The starting design is a helical minibinder of 66 residues, and the modeling finds no convincing way for it to sit on its target, a DUF2777 domain-containing protein from Anoxybacillus. All structures here are computed, so every effect on binding is a prediction and not a measurement.

Target: MDRLTTLRAQKRAYIYGVVEQVNGEWIFFDEDDDAHELTSLPEEVELFRFGQWIKGWLGEHGDIYISERYALKNGDRLRYMKPLSHAYEQWLAQLPDHAFFHFIHLINEWHFSVYDCLYCYNYMLFSESGVNFLMFDNSLDMCNVQHYFDGNEHRFELTLQTGKKKMIGVQLDH

Starting binder: NEEAEELIRHLSKAFEKTGEFSEDFLDNIFVTLTAAGMTDEEIGAILQLAYERQQERQARKARYRR

Each mutant is compared with the template, the best design so far. Replacements are always in the binder, and residues numbered above 100 always belong to the target.

The first mutant, K17R in helix 1, is predicted to bind more tightly. The binder now has a defined pose, in which Arg17 forms a salt bridge with Asp137, lies against Ser139 and Leu140, and hydrogen-bonds to their backbone. Lysine has the same charge, so the gain probably comes from arginine's broad guanidinium group, which can serve several acceptors at once. This mutant becomes the template.

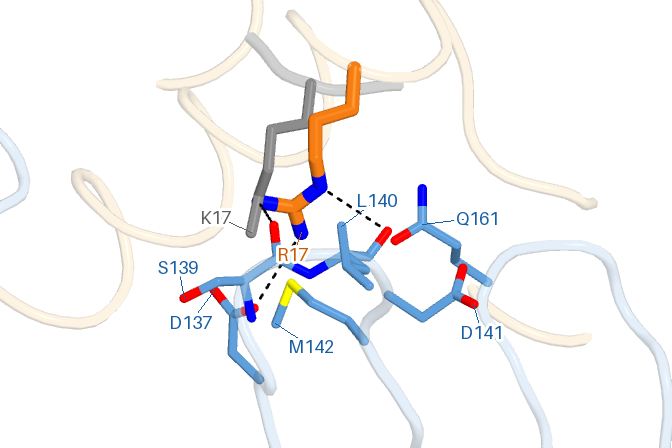
K17R near the target's Asp137, Ser139 and Leu140, with the old side chain gray, the new one orange and target residues blue. Here and below, any dashes link polar atoms that lie close in one sampled model; the text goes by what most predictions agree on, which may be fewer bonds.

With E20Q, predicted binding is essentially unchanged. Glu20, in the loop after helix 1, only grazes Gln161, and Gln20 has no lasting contact. The binder's Thr18 loses a hydrogen bond to Gln161 at no evident cost. The template stays.

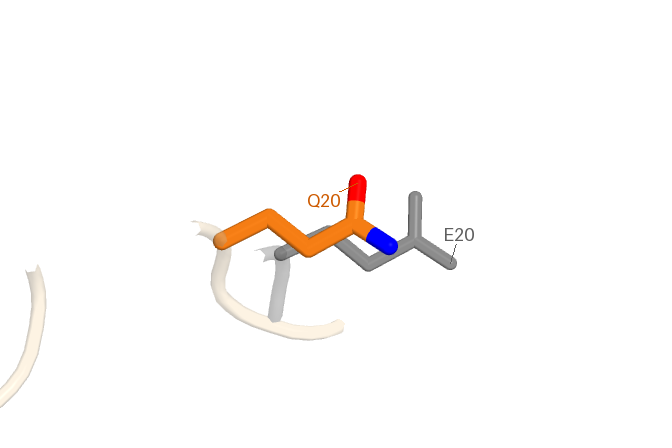
E20Q, with no target residue near enough to draw.

F25V, in helix 2, is a poorer predicted binder. Phe25 rests against Met142, Cys143, Asn144, Leu160 and Gln161, and with valine the pose becomes uncertain. Valine is hydrophobic but probably too short to cover this patch.

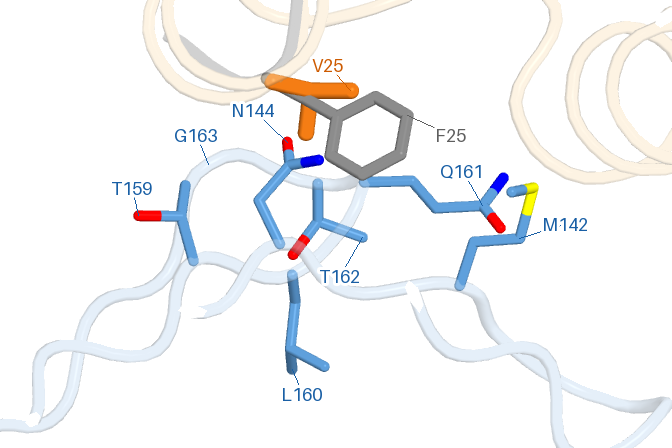
F25V laid onto the template's pose, near Met142, Asn144 and Leu160.

F25N is also expected to be a weaker binder, and again no reliable pose emerges. A small polar amide seems a poor substitute for the ring's wide nonpolar face.

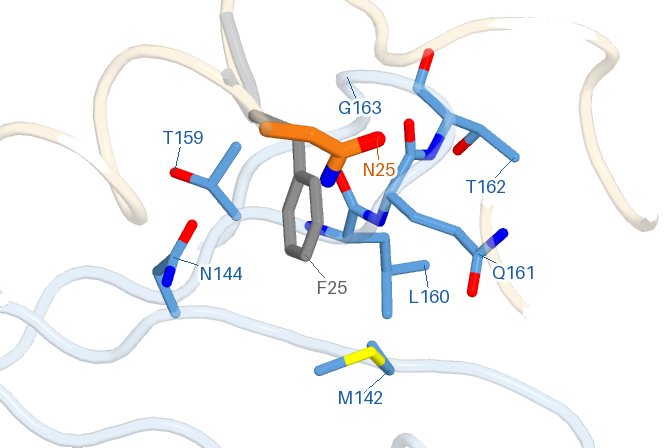
F25N laid onto the template's pose, beside Met142, Leu160 and Gln161.

F25M+A35L is predicted to bind more weakly. Met25 retains only Met142 from the phenylalanine's patch. Further along helix 2, Ala35 touches Tyr121 and Phe133, whereas Leu35 touches just Phe133. The binder shifts, its His10 loses Asp137, and its Glu16 comes near the target's like-charged Asp34. Either replacement could be responsible.

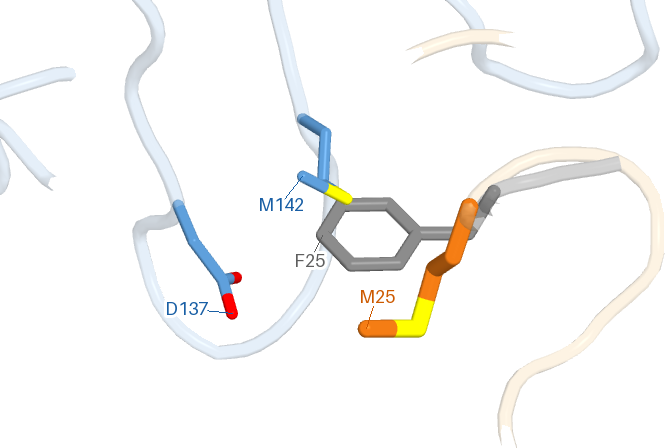
F25M near Asp137 and Met142, with the old binder laid onto the new pose.

Predicted binding is reduced by R17K+N28Q, which leaves no dependable pose. In the template, Arg17 holds Asp137 and the neighboring loop, while Asn28 in helix 2 packs against Asn144 and hydrogen-bonds to Thr159. Undoing K17R is the likely cause, though the longer Gln28 may contribute.

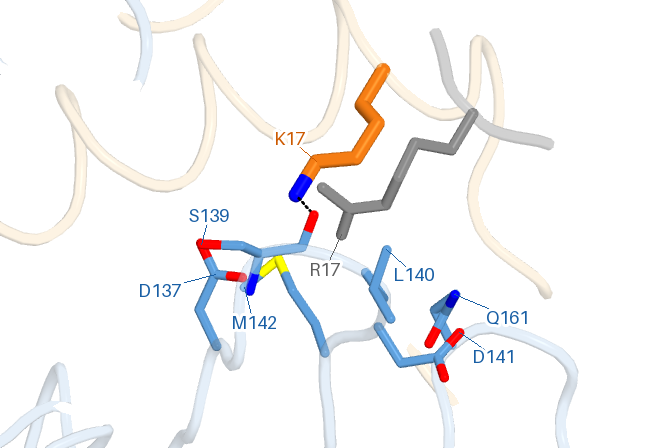
R17K beside Asp137, Ser139 and Leu140.

D24E+F25H is a much poorer predicted binder. Asp24 in helix 2 normally lies against Lys165, next to the patch under Phe25, but this mutant cannot be placed with confidence. Glutamate keeps the charge, so suspicion falls on the smaller, more polar histidine ring, although this pair alone cannot settle it.

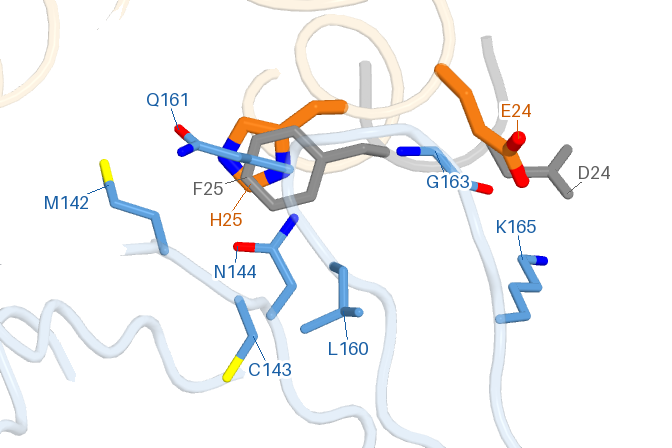
D24E+F25H near Met142, Asn144, Leu160 and Lys165.

L7Y, in helix 1, is expected to be a weaker binder. Leu7 makes a nonpolar contact with Met135, and tyrosine leaves the pose unresolved. Its rigid ring may be too bulky here.

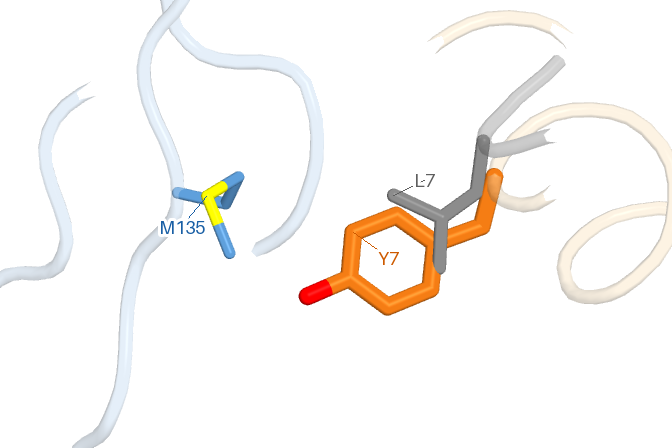
L7Y beside Met135.

One helical turn along, L11Y is predicted to bind more weakly. Leu11 packs against Met142. Tyr11 keeps that contact and reaches Met135 too, but the binder's Leu7 loses Met135. The larger residue seems to gain its contact at a neighbor's expense.

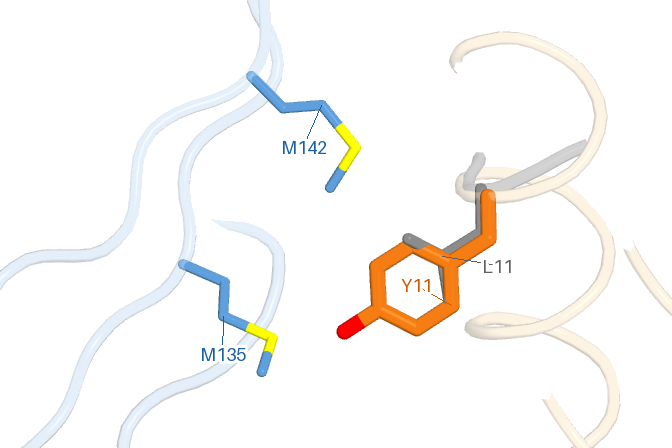
L11Y with Met135 and Met142.

A36G, in helix 2, improves predicted binding. Ala36 packs against Tyr119, while Gly36 merely brushes Tyr119 and Tyr121. Elsewhere, the binder's Glu3 and Leu33 gain contact with Tyr119, and its Thr32 hydrogen-bonds to Asn144. Glycine usually destabilizes a helix, but removing the methyl group may let this one settle closer. A36G joins the template.

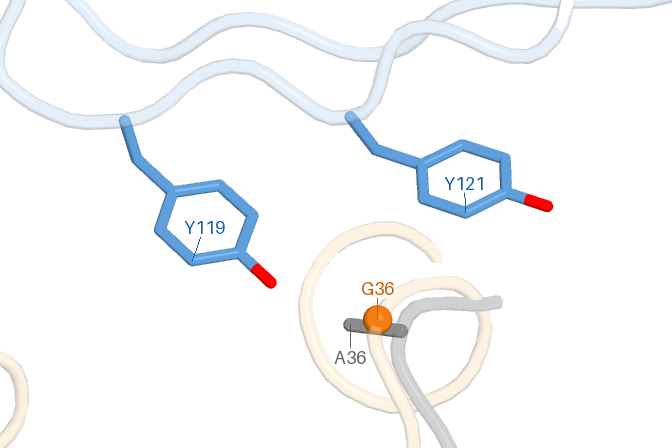
A36G facing Tyr119 and Tyr121.

G36R is a poorer predicted binder. Unlike glycine, Arg36 packs against both tyrosines and hydrogen-bonds to Tyr119, yet the bond from the binder's Thr32 to Asn144 disappears. Room at this position seems to matter more than additional contacts.

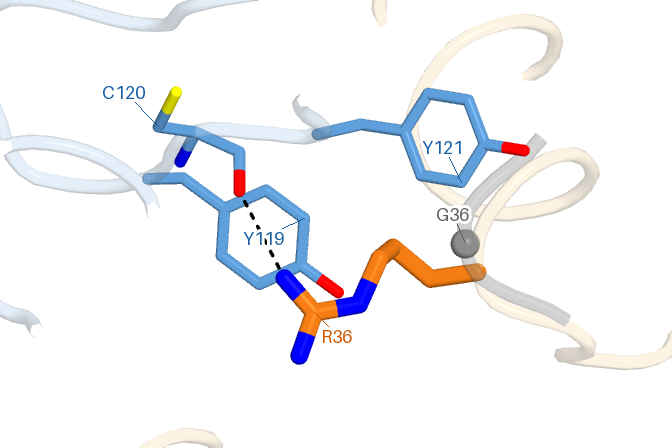
G36R beside Tyr119, Cys120 and Tyr121.

E6K+N28T is expected to be a stronger binder. Glu6 in helix 1 has no stable partner, whereas Lys6 lies against Leu118. Thr28 gives up Asn28's hydrogen bonds to Gln146 and Thr159 for one to Asn144, and packs against Asn144 and Thr159. The binder's Ser22 also gains a bond to the Thr162 backbone. The credit cannot be divided, and both replacements enter the template.

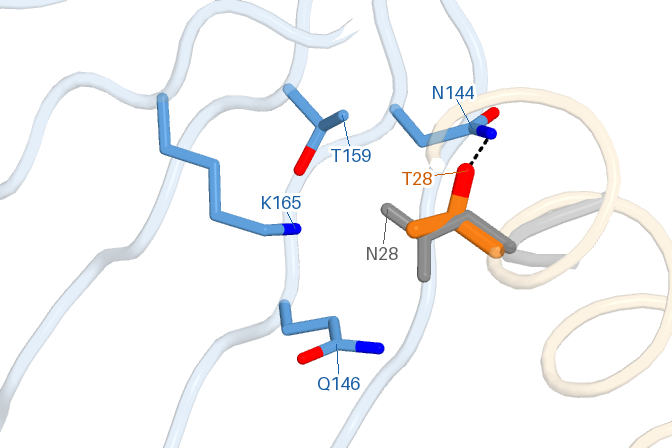
N28T among Asn144, Gln146, Thr159 and Lys165.

F25H on its own is predicted to bind far more weakly. His25 still touches Met142, Leu160 and Gln161 and hydrogen-bonds to Asn144, but no longer packs against Cys143 or Asn144. The binder's Leu7 and Ser22 also lose contacts. A polar bond apparently cannot repay the lost nonpolar packing, and histidine could well explain the earlier D24E+F25H result.

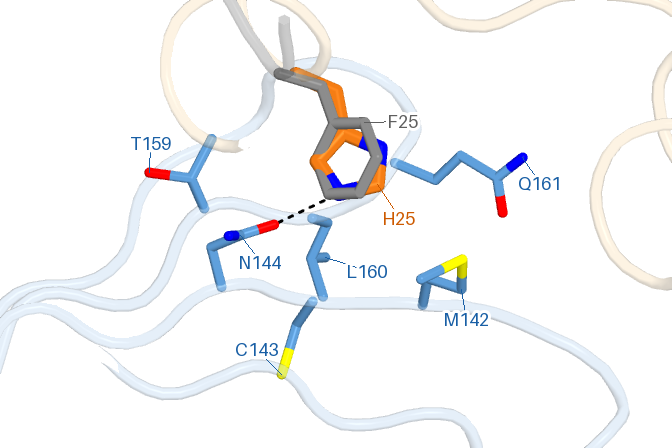
F25H near Met142, Cys143, Asn144 and Leu160.

Predicted binding is reduced with I29Y+L33F, both in helix 2. Ile29 hardly reaches Met135 and Asn144, and Leu33 rests on Tyr119. Both new rings pack against Met135, with Phe33 keeping Tyr119, while the binder's Leu7 and Thr32 lose Met135. As with L11Y, added bulk seems to displace existing partners.

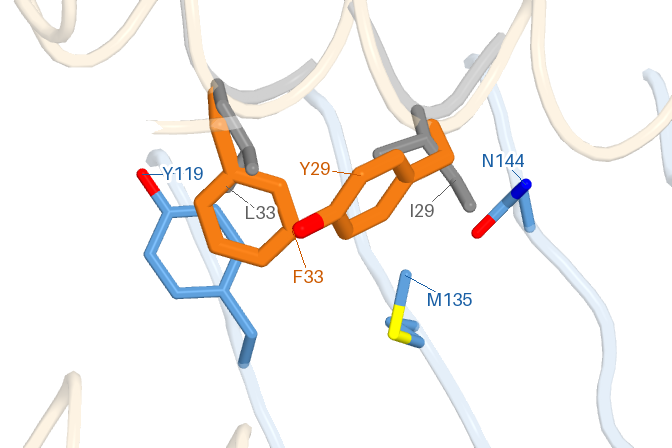
I29Y+L33F around Tyr119, Met135 and Asn144.

R17V is a poorer predicted binder. Valine only skims Leu140 and Gln161, and has neither the charge for Asp137 nor the donors for the loop backbone. This supports the idea that arginine's polar tip anchors helix 1.

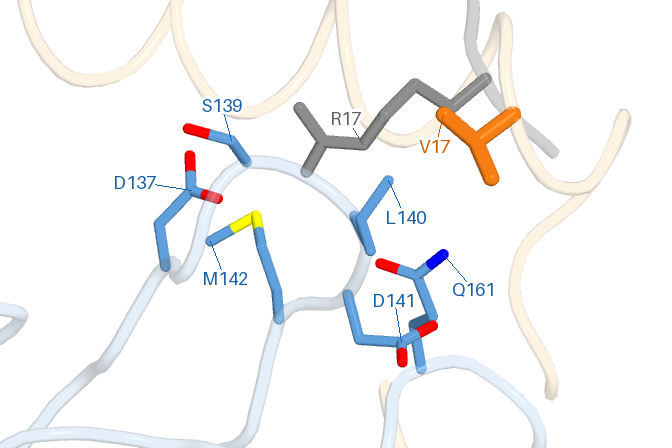
R17V near Asp137, Leu140 and Gln161.

I29T is predicted to bind more tightly. Threonine keeps isoleucine's branched shape but brings a hydroxyl, turning a marginal contact with Asn144 into a hydrogen bond. The backbone of the binder's Phe25 also bonds to Asn144, and its Asp24 meets Lys165, though its Ser22 loses the bond to Thr162. A small polar group seems to suit the Asn144 amide, and I29T is carried forward.

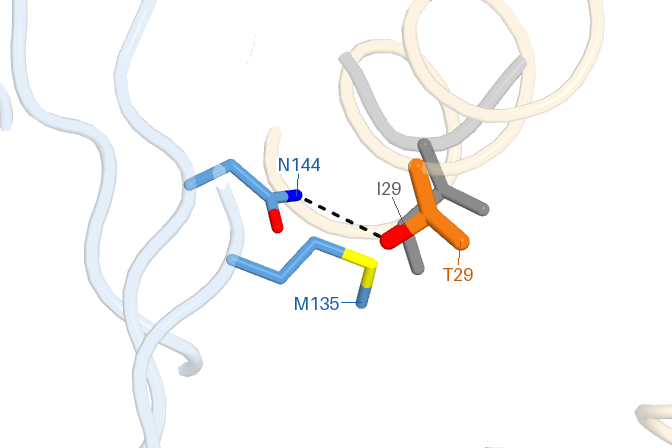
I29T beside Met135 and Asn144.

L7I leaves predicted binding about the same. Leu7 now touches Tyr119 and Met135, and Ile7 keeps only Tyr119. Losing Met135 from this position is therefore not necessarily costly, and may not fully explain the earlier losses. The template keeps leucine.

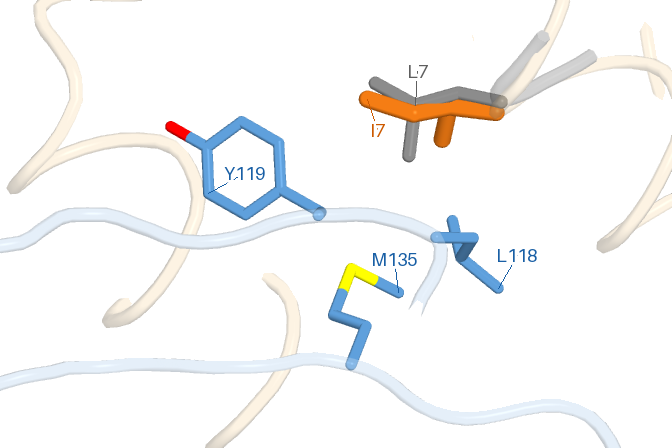
L7I near Leu118, Tyr119 and Met135.

L11V+F25Y is expected to be a much weaker binder. The shorter Val11 loses leucine's contact with Met142. Tyr25 covers the same patch as phenylalanine but lacks the backbone bond to Asn144, and the binder's Glu3, Lys6 and Leu7 all lose contacts. Helix 1 appears to loosen, but the effects of the valine and the added hydroxyl cannot be separated.

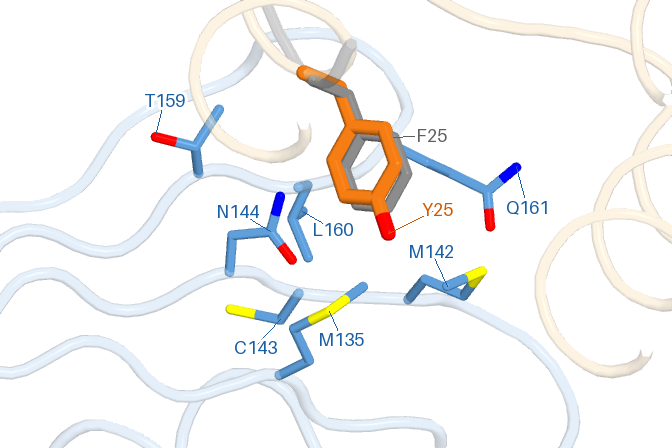
F25Y near Met142, Asn144, Leu160 and Gln161.

T28M+A35E reduces predicted binding. Met28 packs against Asn144, Gln146 and Thr159 but cannot make threonine's hydrogen bond to Asn144. Glu35 loses Tyr121 and puts a charge beside the nonpolar Phe133. Either change is a plausible cause, and neither is kept.

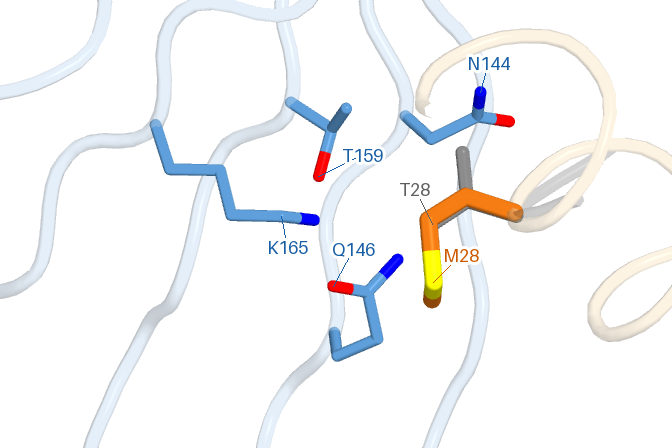
T28M among Asn144, Gln146 and Thr159.

The best design overall carries E6K+K17R+N28T+I29T+A36G. It is a far better predicted binder than the start, and its interface is modeled with confidence.

Final binder: NEEAEKLIRHLSKAFERTGEFSEDFLDTTFVTLTAGGMTDEEIGAILQLAYERQQERQARKARYRR

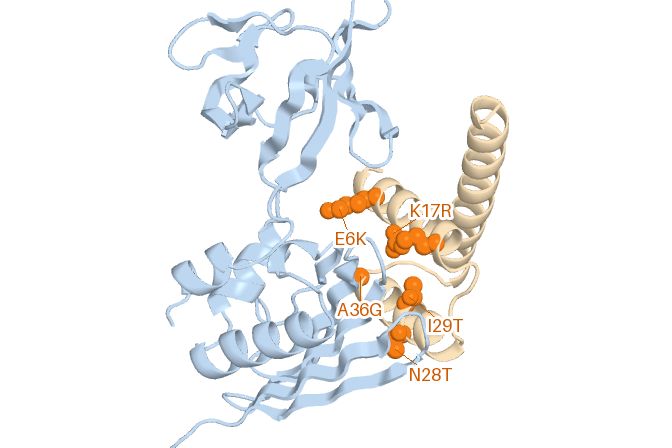
The final complex, with the target pale blue, the binder pale orange and the side chains that differ from the start as orange spheres.

The predictions favor a binder that covers the nonpolar face of the target's strands and makes polar bonds within and around it. The clearest preferences are for Phe25 over the patch around Met142 and Leu160, and Arg17 against Asp137 and the Ser139 loop. In helix 1, medium aliphatic side chains suit positions 7 and 11, and Lys6 is favored together with Thr28. In helix 2, the small hydroxyl-bearing Thr28 and Thr29 pair with Asn144, while Ala35 and Gly36 leave room for the target's aromatic rings. The final model also has the binder's His10 bonded to Asp137, and its Lys13 and Arg57 forming salt bridges with the target's Asp34, though these positions are not varied.

The predictions disfavor smaller or more polar residues at position 25, giving up Arg17, tyrosine at 7 or 11, paired aromatic rings at 29 and 33, and a long side chain at 36. On this surface, a side chain that adds contacts can still lower predicted binding, apparently when it keeps its neighbors from settling.